Researcher: The target is a Cro/C1-type HTH DNA-binding domain-containing protein from Chitinophaga.

Target sequence: MAAKKTGYETIKVLIEAGHIKQFEQIFDTVSRTNMAKDLGMNYQTFIYRLNRPVAFTLDQLFAIAKLVGVERRVIIDLVINQVDSKKRGKS

Starting minibinder: MSEKERVLEWFDAFIEQAADPETRELARELRDIVAELEGENADEVARVLYRLFLNHLRARRRRRRRRAS

Predicted complex (target, then binder):
């Protein structure tokens, strides 16, 4: 019955509320082991790629969007914001 | 020519020649996002989206091995 077993609904709510603005923040509130399993990824590979979104394939990024329950454009926007944030963090 | 403009040209050429409808639609979605980019980070973001698409194509090519396609 407790079907929200990995925190994906929480991630969706946080994105919609504007609390998650960058791709890597997705992984702060989720079971990383369960997400790697749900994506069909080796755990060590998944961990290596968490803060390097270009290392994921687009199919993997879109699978994350599907697990979380957001449109795939939303995941792309989070990747874009992460690129922008690293540049703005210096100014 | 800016990197954003070069990336847009690459996507436009790819879309024109792509045979696979699913891959063509993905390319069009990314191209439209790149076209919307503005500001001093536009070139870097365009390059990131381009690299994500290239990595996607490489991954799909590996899946199309003789055995099972």
């Amino acid at each position: 019955m407790a079907a929200k077993k990995t925190g994906y609904e929480t991630i969706k709510v946080l994105i919609e509320a504007g609390h998650i603005k960058q791709f890597e923040q997705i992984f702060d509130t989720v079971s990383r082991t369960n997400m790697a399993k749900d994506l069909g990824m080796n755990y060590q590979t998944f961990i290596y790629r968490l803060n390097r979104p270009v290392a994921f394939t687009l199919d993997q990024l879109f699978a994350i969007a599907k697990l979380v329950g957001v449109e795939r454009r939303v995941i792309i926007d989070l990747v874009i914001n992460q690129v922008d944030s690293k540049k703005r963090g210096k100014s | 020519m800016s990197e954003k403009e070069r990336v847009l040209e690459w996507f436009d050429a790819f879309i024109e020649q792509a045979a696979d409808p699913e891959t063509r639609e993905l390319a069009r979605e990314l191209r439209d996002i790149v076209a919307e980019l503005e500001g001093e980070n536009a070139d870097e973001v365009a390059r990131v989206l381009y690299r994500l698409f290239l990595n996607h194509l490489r991954a799909r090519r590996r899946r199309r091995r003789r055995r099972a396609s």

Modeller: All structures and outcomes here are computed predictions about the interface, not measurements.

Researcher: If p.Leu30Met + p.Asn41Arg + p.Val45Thr + p.Ala59Met are the only differences from the starting binder, does binding stay the same?

Modeller: No, predicted binding falls sharply, so the start remains the baseline. Binder Asn41 hydrogen-bonds to target Asp84, whereas arginine loses that bond and brings positive charge near target Arg88. This may outweigh binder Thr45's new bond to Asp84, though no change is isolated.

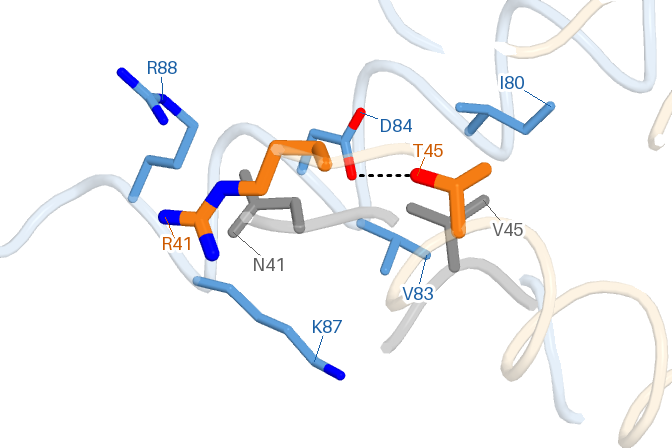
Binder p.Asn41Arg + p.Val45Thr near target Asp84 and Arg88, with old side chains gray, new ones orange and target residues blue. These views use one predicted model apiece and draw its polar contacts as dashes; the description keeps to bonds found in a majority of the models.

Researcher: Should I avoid p.Ala13Arg + p.Arg47Ala + p.Leu52Met + p.Ala59Leu?

Modeller: No, predicted binding improves, and this variant becomes the baseline. In the binder's third helix, Leu59 rests against target Thr57, which alanine only grazes, and Leu49 gains contact with target Ile80. Binder Met52 keeps target Val54 and Leu58 but loses Leu61, while binder positions 13 and 47 make no lasting contact. The added packing may explain the gain.

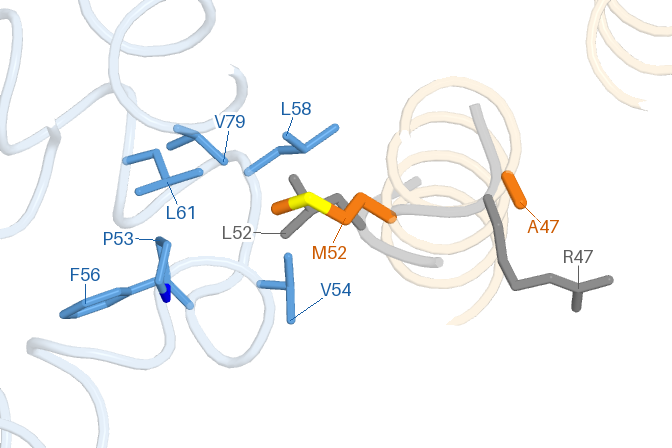
Binder p.Leu52Met + p.Arg47Ala, with target Val54, Leu58 and Leu61.

Researcher: Should I prioritize p.Glu40Trp when choosing binders to make?

Modeller: No, modelled binding falls steeply. Glutamate in this binder loop has no steady partner. Tryptophan reaches target Lys87, but binder Leu49 loses target Ile80, suggesting that the ring's new contact disturbs more useful packing.

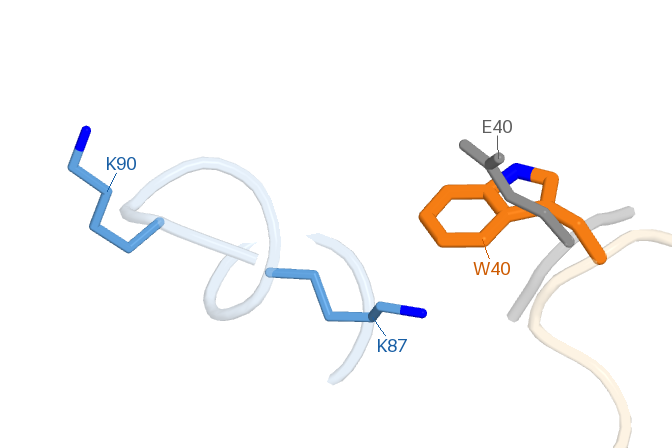
Binder p.Glu40Trp, with target Lys87 and Lys90.

Researcher: With p.Glu40Pro as the only difference, does binding stay the same?

Modeller: Yes, it is predicted to be about the same, so the baseline keeps Glu40. Neither residue engages the target steadily, and the loop appears to tolerate proline's rigidity.

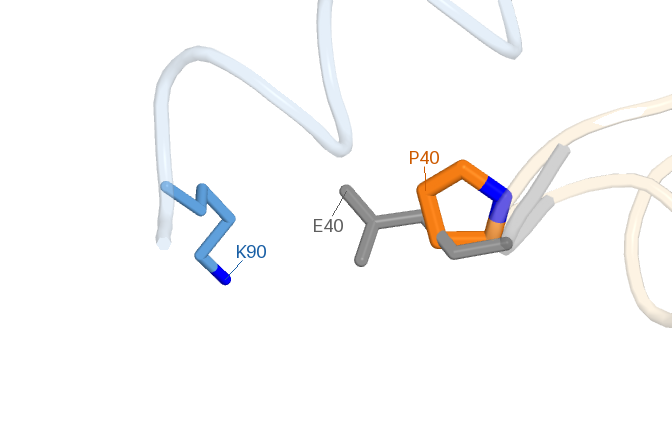
Binder p.Glu40Pro, with target Lys90.

Researcher: Should p.Glu25Pro + p.Glu29Arg + p.Leu37Ile + p.Asn41Gln be avoided?

Modeller: Yes, expected binding drops greatly, and the binder cannot be placed reliably. Binder Glu29 normally forms a salt bridge with target Arg72, which arginine could repel. Proline may also disrupt the binder's second helix.

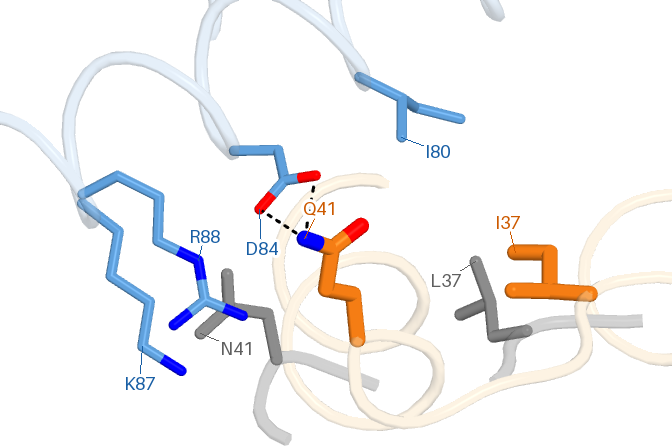
Binder p.Asn41Gln + p.Leu37Ile, with target Ile80, Asp84 and Lys87.

Researcher: Does p.Glu29Asp + p.Leu37Phe + p.Val48Phe + p.Arg63Leu deserve priority?

Modeller: No, predicted binding is much weaker. Binder Asp29 keeps the bridge to target Arg72, and binder Phe48 extends its reach to target Val79 and Ile80. However, binder Arg63's salt bridge to target Asp59 disappears, and binder Met52 loses target Val54. Those losses may outweigh the ring's extra contact.

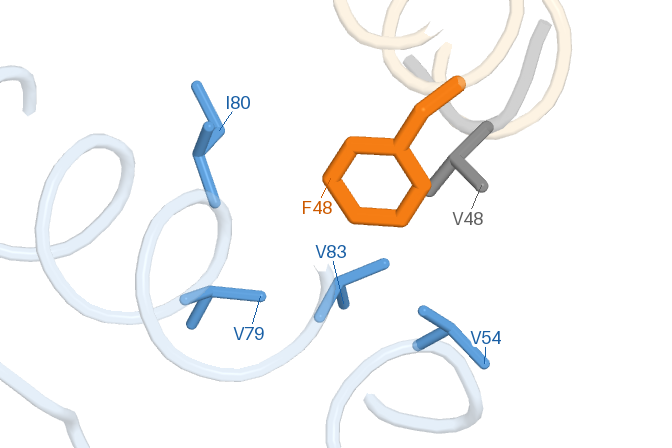
Binder p.Val48Phe, with target Val54, Val79, Ile80 and Val83.

Researcher: Is binding unchanged by p.Glu29Lys + p.Glu40His + p.Glu44Phe + p.Leu49Met?

Modeller: No, computed binding decreases sharply, and the new contacts are uncertain. One plausible cause is that binder Lys29 puts a positive charge where glutamate pairs with target Arg72.

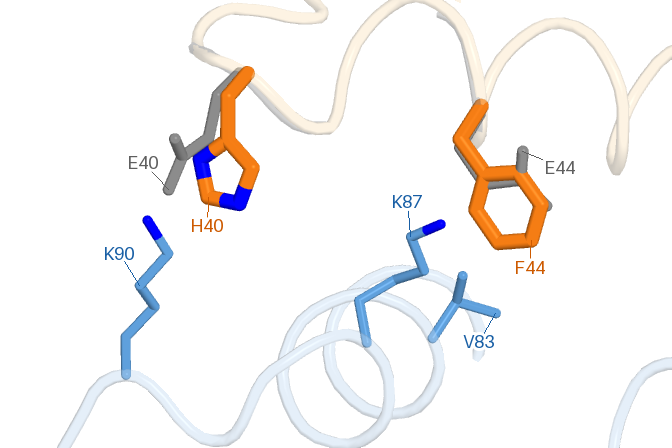
Binder p.Glu44Phe + p.Glu40His, overlaid on the baseline's pose, with target Val83, Lys87 and Lys90.

Researcher: Should I steer clear of p.Glu29Asp + p.Leu37Ala + p.Met52Leu + p.Phe53Trp?

Modeller: Yes, predicted binding drops heavily, with no dependable arrangement of the complex. Binder Asp29 and Leu52 both reach the target in earlier designs, while baseline Leu37 and Phe53 only skim it. The contacts do not explain this loss.

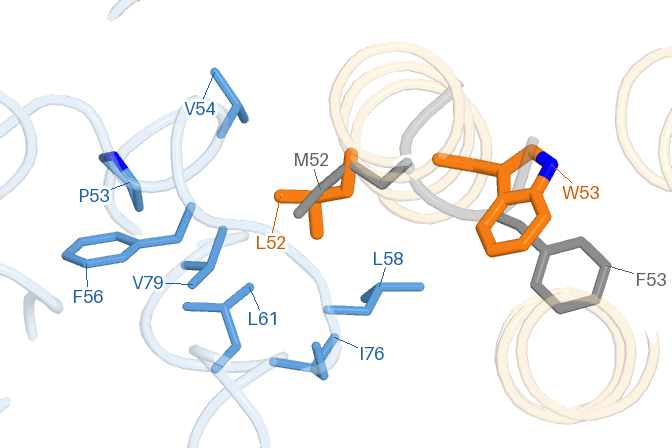
Binder p.Met52Leu + p.Phe53Trp, with target Val54, Leu58 and Leu61.

Researcher: Should I put p.Ile33Ser + p.Glu36Trp + p.Glu44Trp + p.Phe53Met high on my list?

Modeller: No, modelled binding is far poorer, and the binder's position is unclear. The variant removes binder Ile33, which lies against target Arg73 and Ile76, and binder Glu36, which pairs with that arginine. Losing both packing and charge pairing there may be responsible.

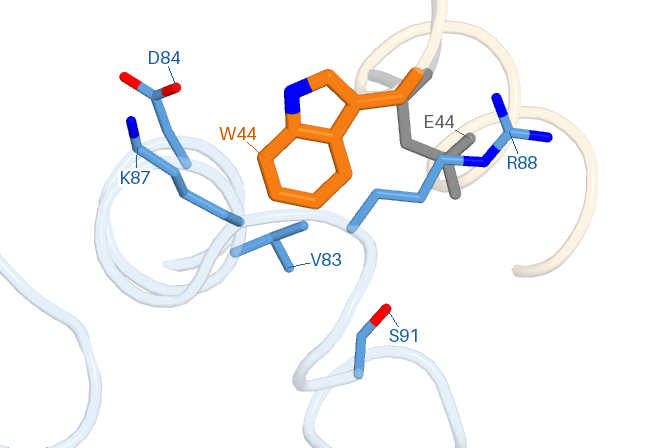
Binder p.Glu44Trp, with target Val83, Asp84 and Lys87.

Researcher: If p.Asn41Trp is the sole difference, does binding hold steady?

Modeller: No, it is predicted to fall a long way. In the binder's loop, Asn41 hydrogen-bonds to target Asp84 and touches target Lys87. The variant has no trustworthy placement, but a bulky ring probably cannot reproduce the small amide's fit.

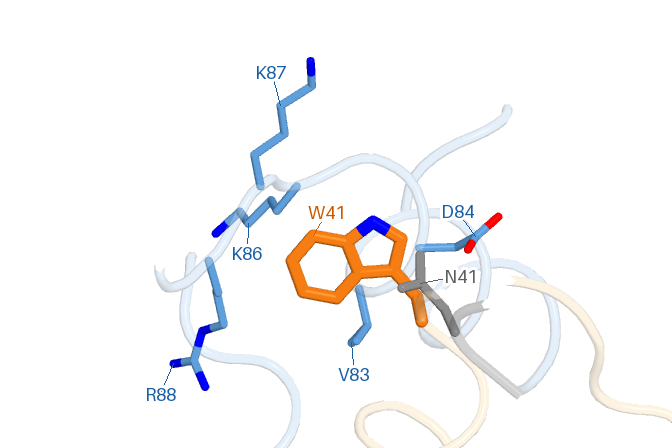
Binder p.Asn41Trp, with target Asp84, Lys87 and Arg88.

Researcher: Is p.Ile33Trp one to avoid?

Modeller: Yes, expected binding drops steeply. Like isoleucine, tryptophan contacts target Arg73 and Ile76 from the second helix. But binder Asn41 loses its bond to target Asp84, and binder Glu44 comes near that same negative charge. The extra bulk seems to shift the interface farther along.

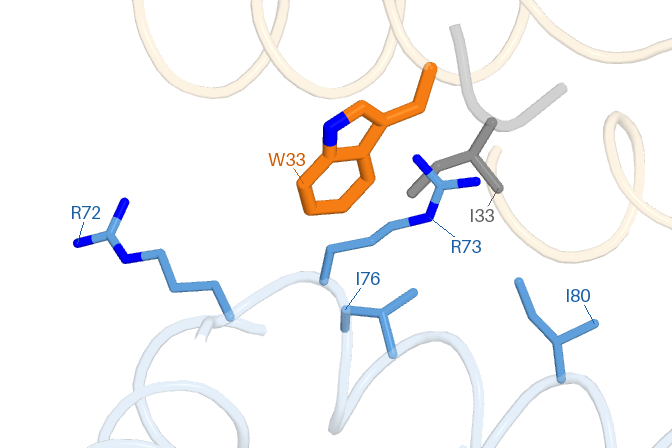
Binder p.Ile33Trp, with target Arg73 and Ile76.

Researcher: Should I prioritize p.Glu25Asp + p.Met52Trp + p.His56Met + p.Arg63Tyr?

Modeller: No, predicted binding falls greatly, and the new geometry is unresolved. Baseline Met52 and His56 both touch target Leu58, where tryptophan may be too large. Tyrosine also lacks the charge for binder Arg63's bridge to target Asp59. Either could contribute.

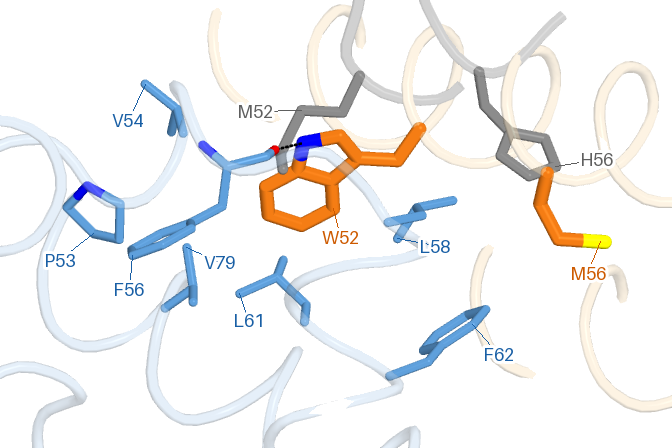
Binder p.Met52Trp + p.His56Met, with target Val54, Leu58 and Phe62.

Researcher: Does p.Leu26Tyr + p.Ile33Glu + p.Val48Leu + p.Phe53Val leave binding as it is?

Modeller: No, computed binding is much lower, and no reliable complex emerges. Baseline Leu26 meets target Phe62, and baseline Ile33 meets target Ile76. A hydroxyl and a charge may suit those nonpolar partners poorly.

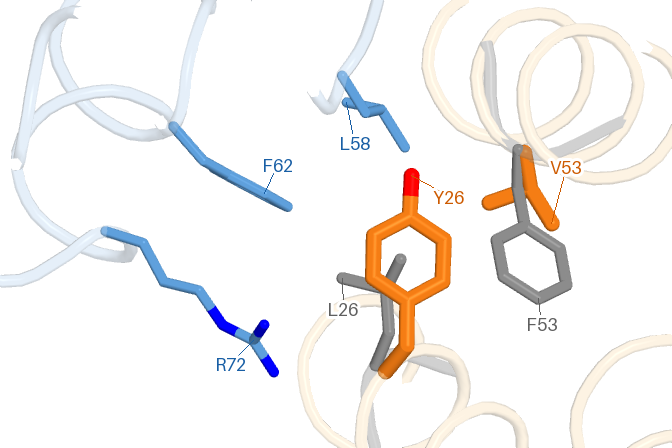
Binder p.Leu26Tyr + p.Phe53Val, overlaid on the baseline's pose, with target Leu58, Phe62 and Arg72.

Researcher: Should p.Phe53Ile be avoided?

Modeller: Yes, predicted binding drops. Either side chain only brushes target Leu58. Binder Met52 gains target Leu61 while binder Leu49 loses target Ile80, so phenylalanine may help indirectly by positioning the third helix.

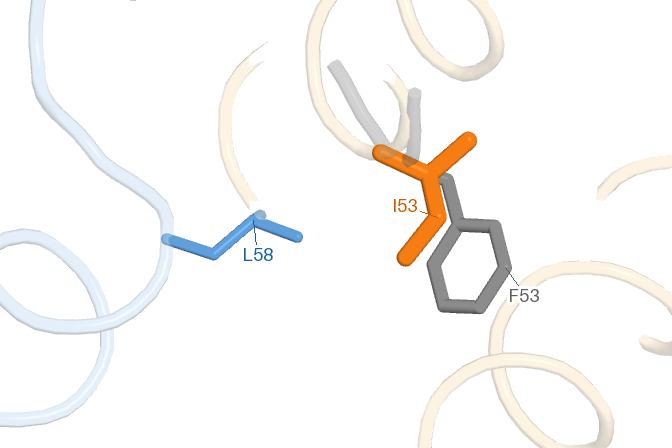
Binder p.Phe53Ile, with target Leu58.

Researcher: Is p.Glu29Arg + p.Asn41His + p.Met52Asp + p.Leu59Asn worth prioritizing?

Modeller: No, modelled binding falls sharply, and the binder's placement is doubtful. The variant replaces the binder's partners for target Arg72, Asp84 and Thr57. It also puts a charge where binder Met52 meets target Val54 and Leu58, and burying that charge is likely to be costly.

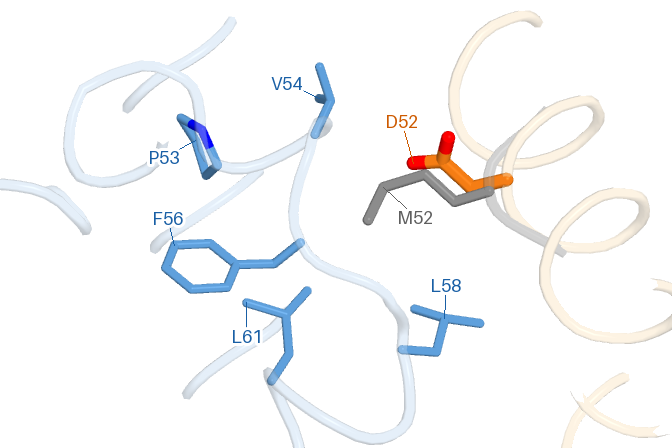
Binder p.Met52Asp, overlaid on the baseline's pose, with target Val54, Leu58 and Leu61.

Researcher: With only p.Glu38Thr + p.Glu44Asp + p.Asn55Arg + p.Leu57Val added, is binding the same?

Modeller: No, predicted binding increases, making this the new baseline. Binder Asp44 keeps glutamate's contact with target Lys87 and adds a salt bridge to it. Binder position 55 trades a light touch on target Thr57 for light touches on target Val54, Ala55 and Phe56, and binder positions 38 and 57 have no steady partners. The bridge is a plausible contributor, but its effect is not isolated.

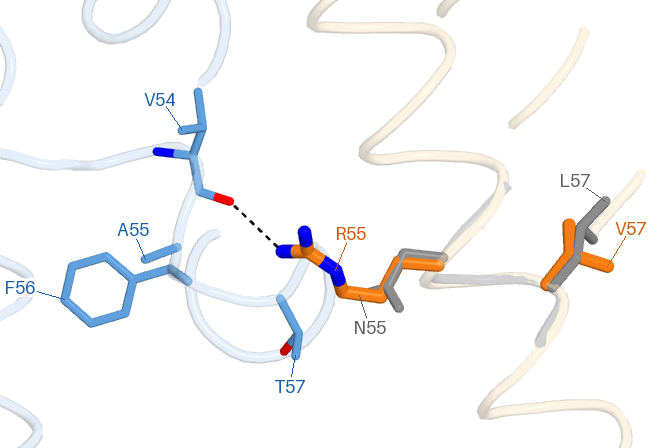
Binder p.Asn55Arg + p.Leu57Val, with target Val54, Ala55, Phe56 and Thr57.

Researcher: Should I avoid p.Leu26Gln?

Modeller: Yes, expected binding is far weaker. From the binder's second helix, Leu26 sits against target Phe62 and Arg72, whereas glutamine hardly reaches even the phenylalanine. That aromatic surface appears to need a nonpolar partner.

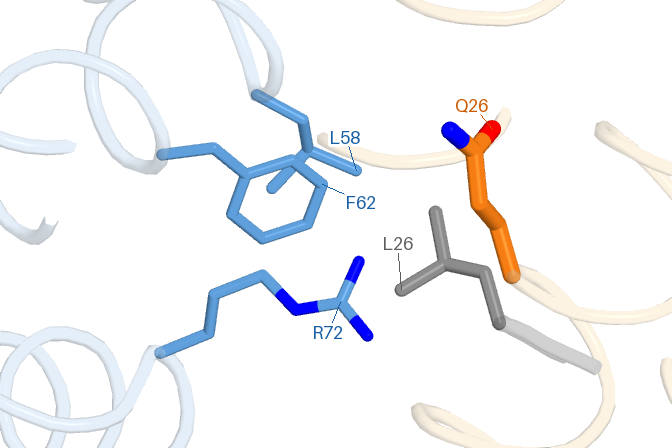
Binder p.Leu26Gln, with target Leu58, Phe62 and Arg72.

Researcher: Should I give p.Val45Leu priority?

Modeller: Yes, predicted binding rises, and the change joins the baseline. Early in the binder's third helix, valine contacts target Ile80, while the longer leucine also reaches target Val83 and Asp84. Filling that space apparently outweighs binder Val48's lost contacts with target Val54 and Val83.

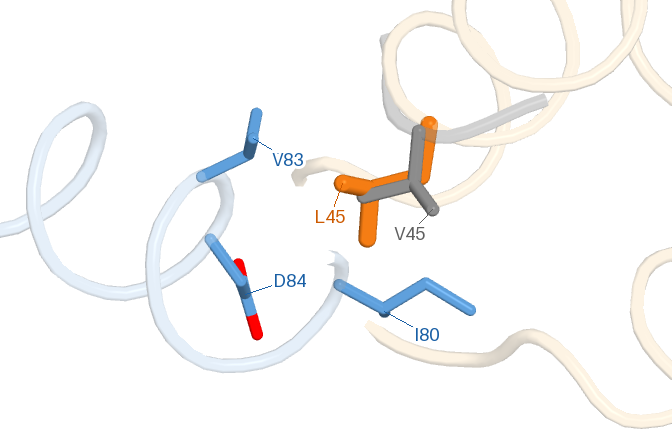
Binder p.Val45Leu, with target Ile80, Val83 and Asp84.

Researcher: Which design is best overall?

Modeller: That last variant, which is predicted to bind far better than the start and has a confidently modelled interface. It carries p.Ala13Arg + p.Glu38Thr + p.Glu44Asp + p.Val45Leu + p.Arg47Ala + p.Leu52Met + p.Asn55Arg + p.Leu57Val + p.Ala59Leu.

Final sequence: MSEKERVLEWFDRFIEQAADPETRELARELRDIVAELTGENADDLAAVLYRMFLRHVRLRRRRRRRRAS

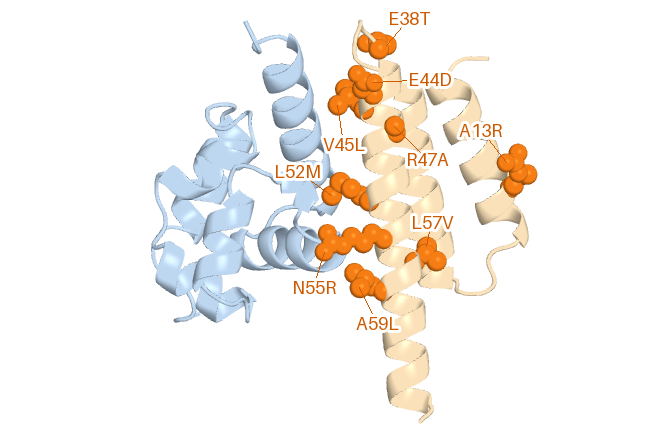
The final complex, with the target pale blue, the binder pale orange and side chains that differ from the start as orange spheres.

Researcher: What does this target want from a binder?

Modeller: The predictions favor medium-sized nonpolar side chains along two binder helices. In the second helix, Leu26 covers target Phe62, and Ile33 meets target Arg73 and Ile76. In the third, Leu45 and Leu49 share target Ile80, Met52 joins the more polar His56 at target Leu58, and Leu59 meets target Thr57.

Around that core, they favor complementary polar groups. Binder Glu29, Glu36, Asp44 and Arg63 pair with target Arg72, Arg73, Lys87 and Asp59 respectively, and binder Asn41 hydrogen-bonds to target Asp84. In the final model, binder Arg55 also bonds to the backbone of target Ala55, though it lies near the like charge of target Arg49.

On the binder, single changes argue against tryptophan at 33, 40 or 41, glutamine at 26 and isoleucine at 53. Combined changes suggest, less firmly, avoiding positive charge at 29, negative charge at 52 and loss of Arg63. Overall, the predictions favor modest extensions that preserve the polar pairings over large added rings.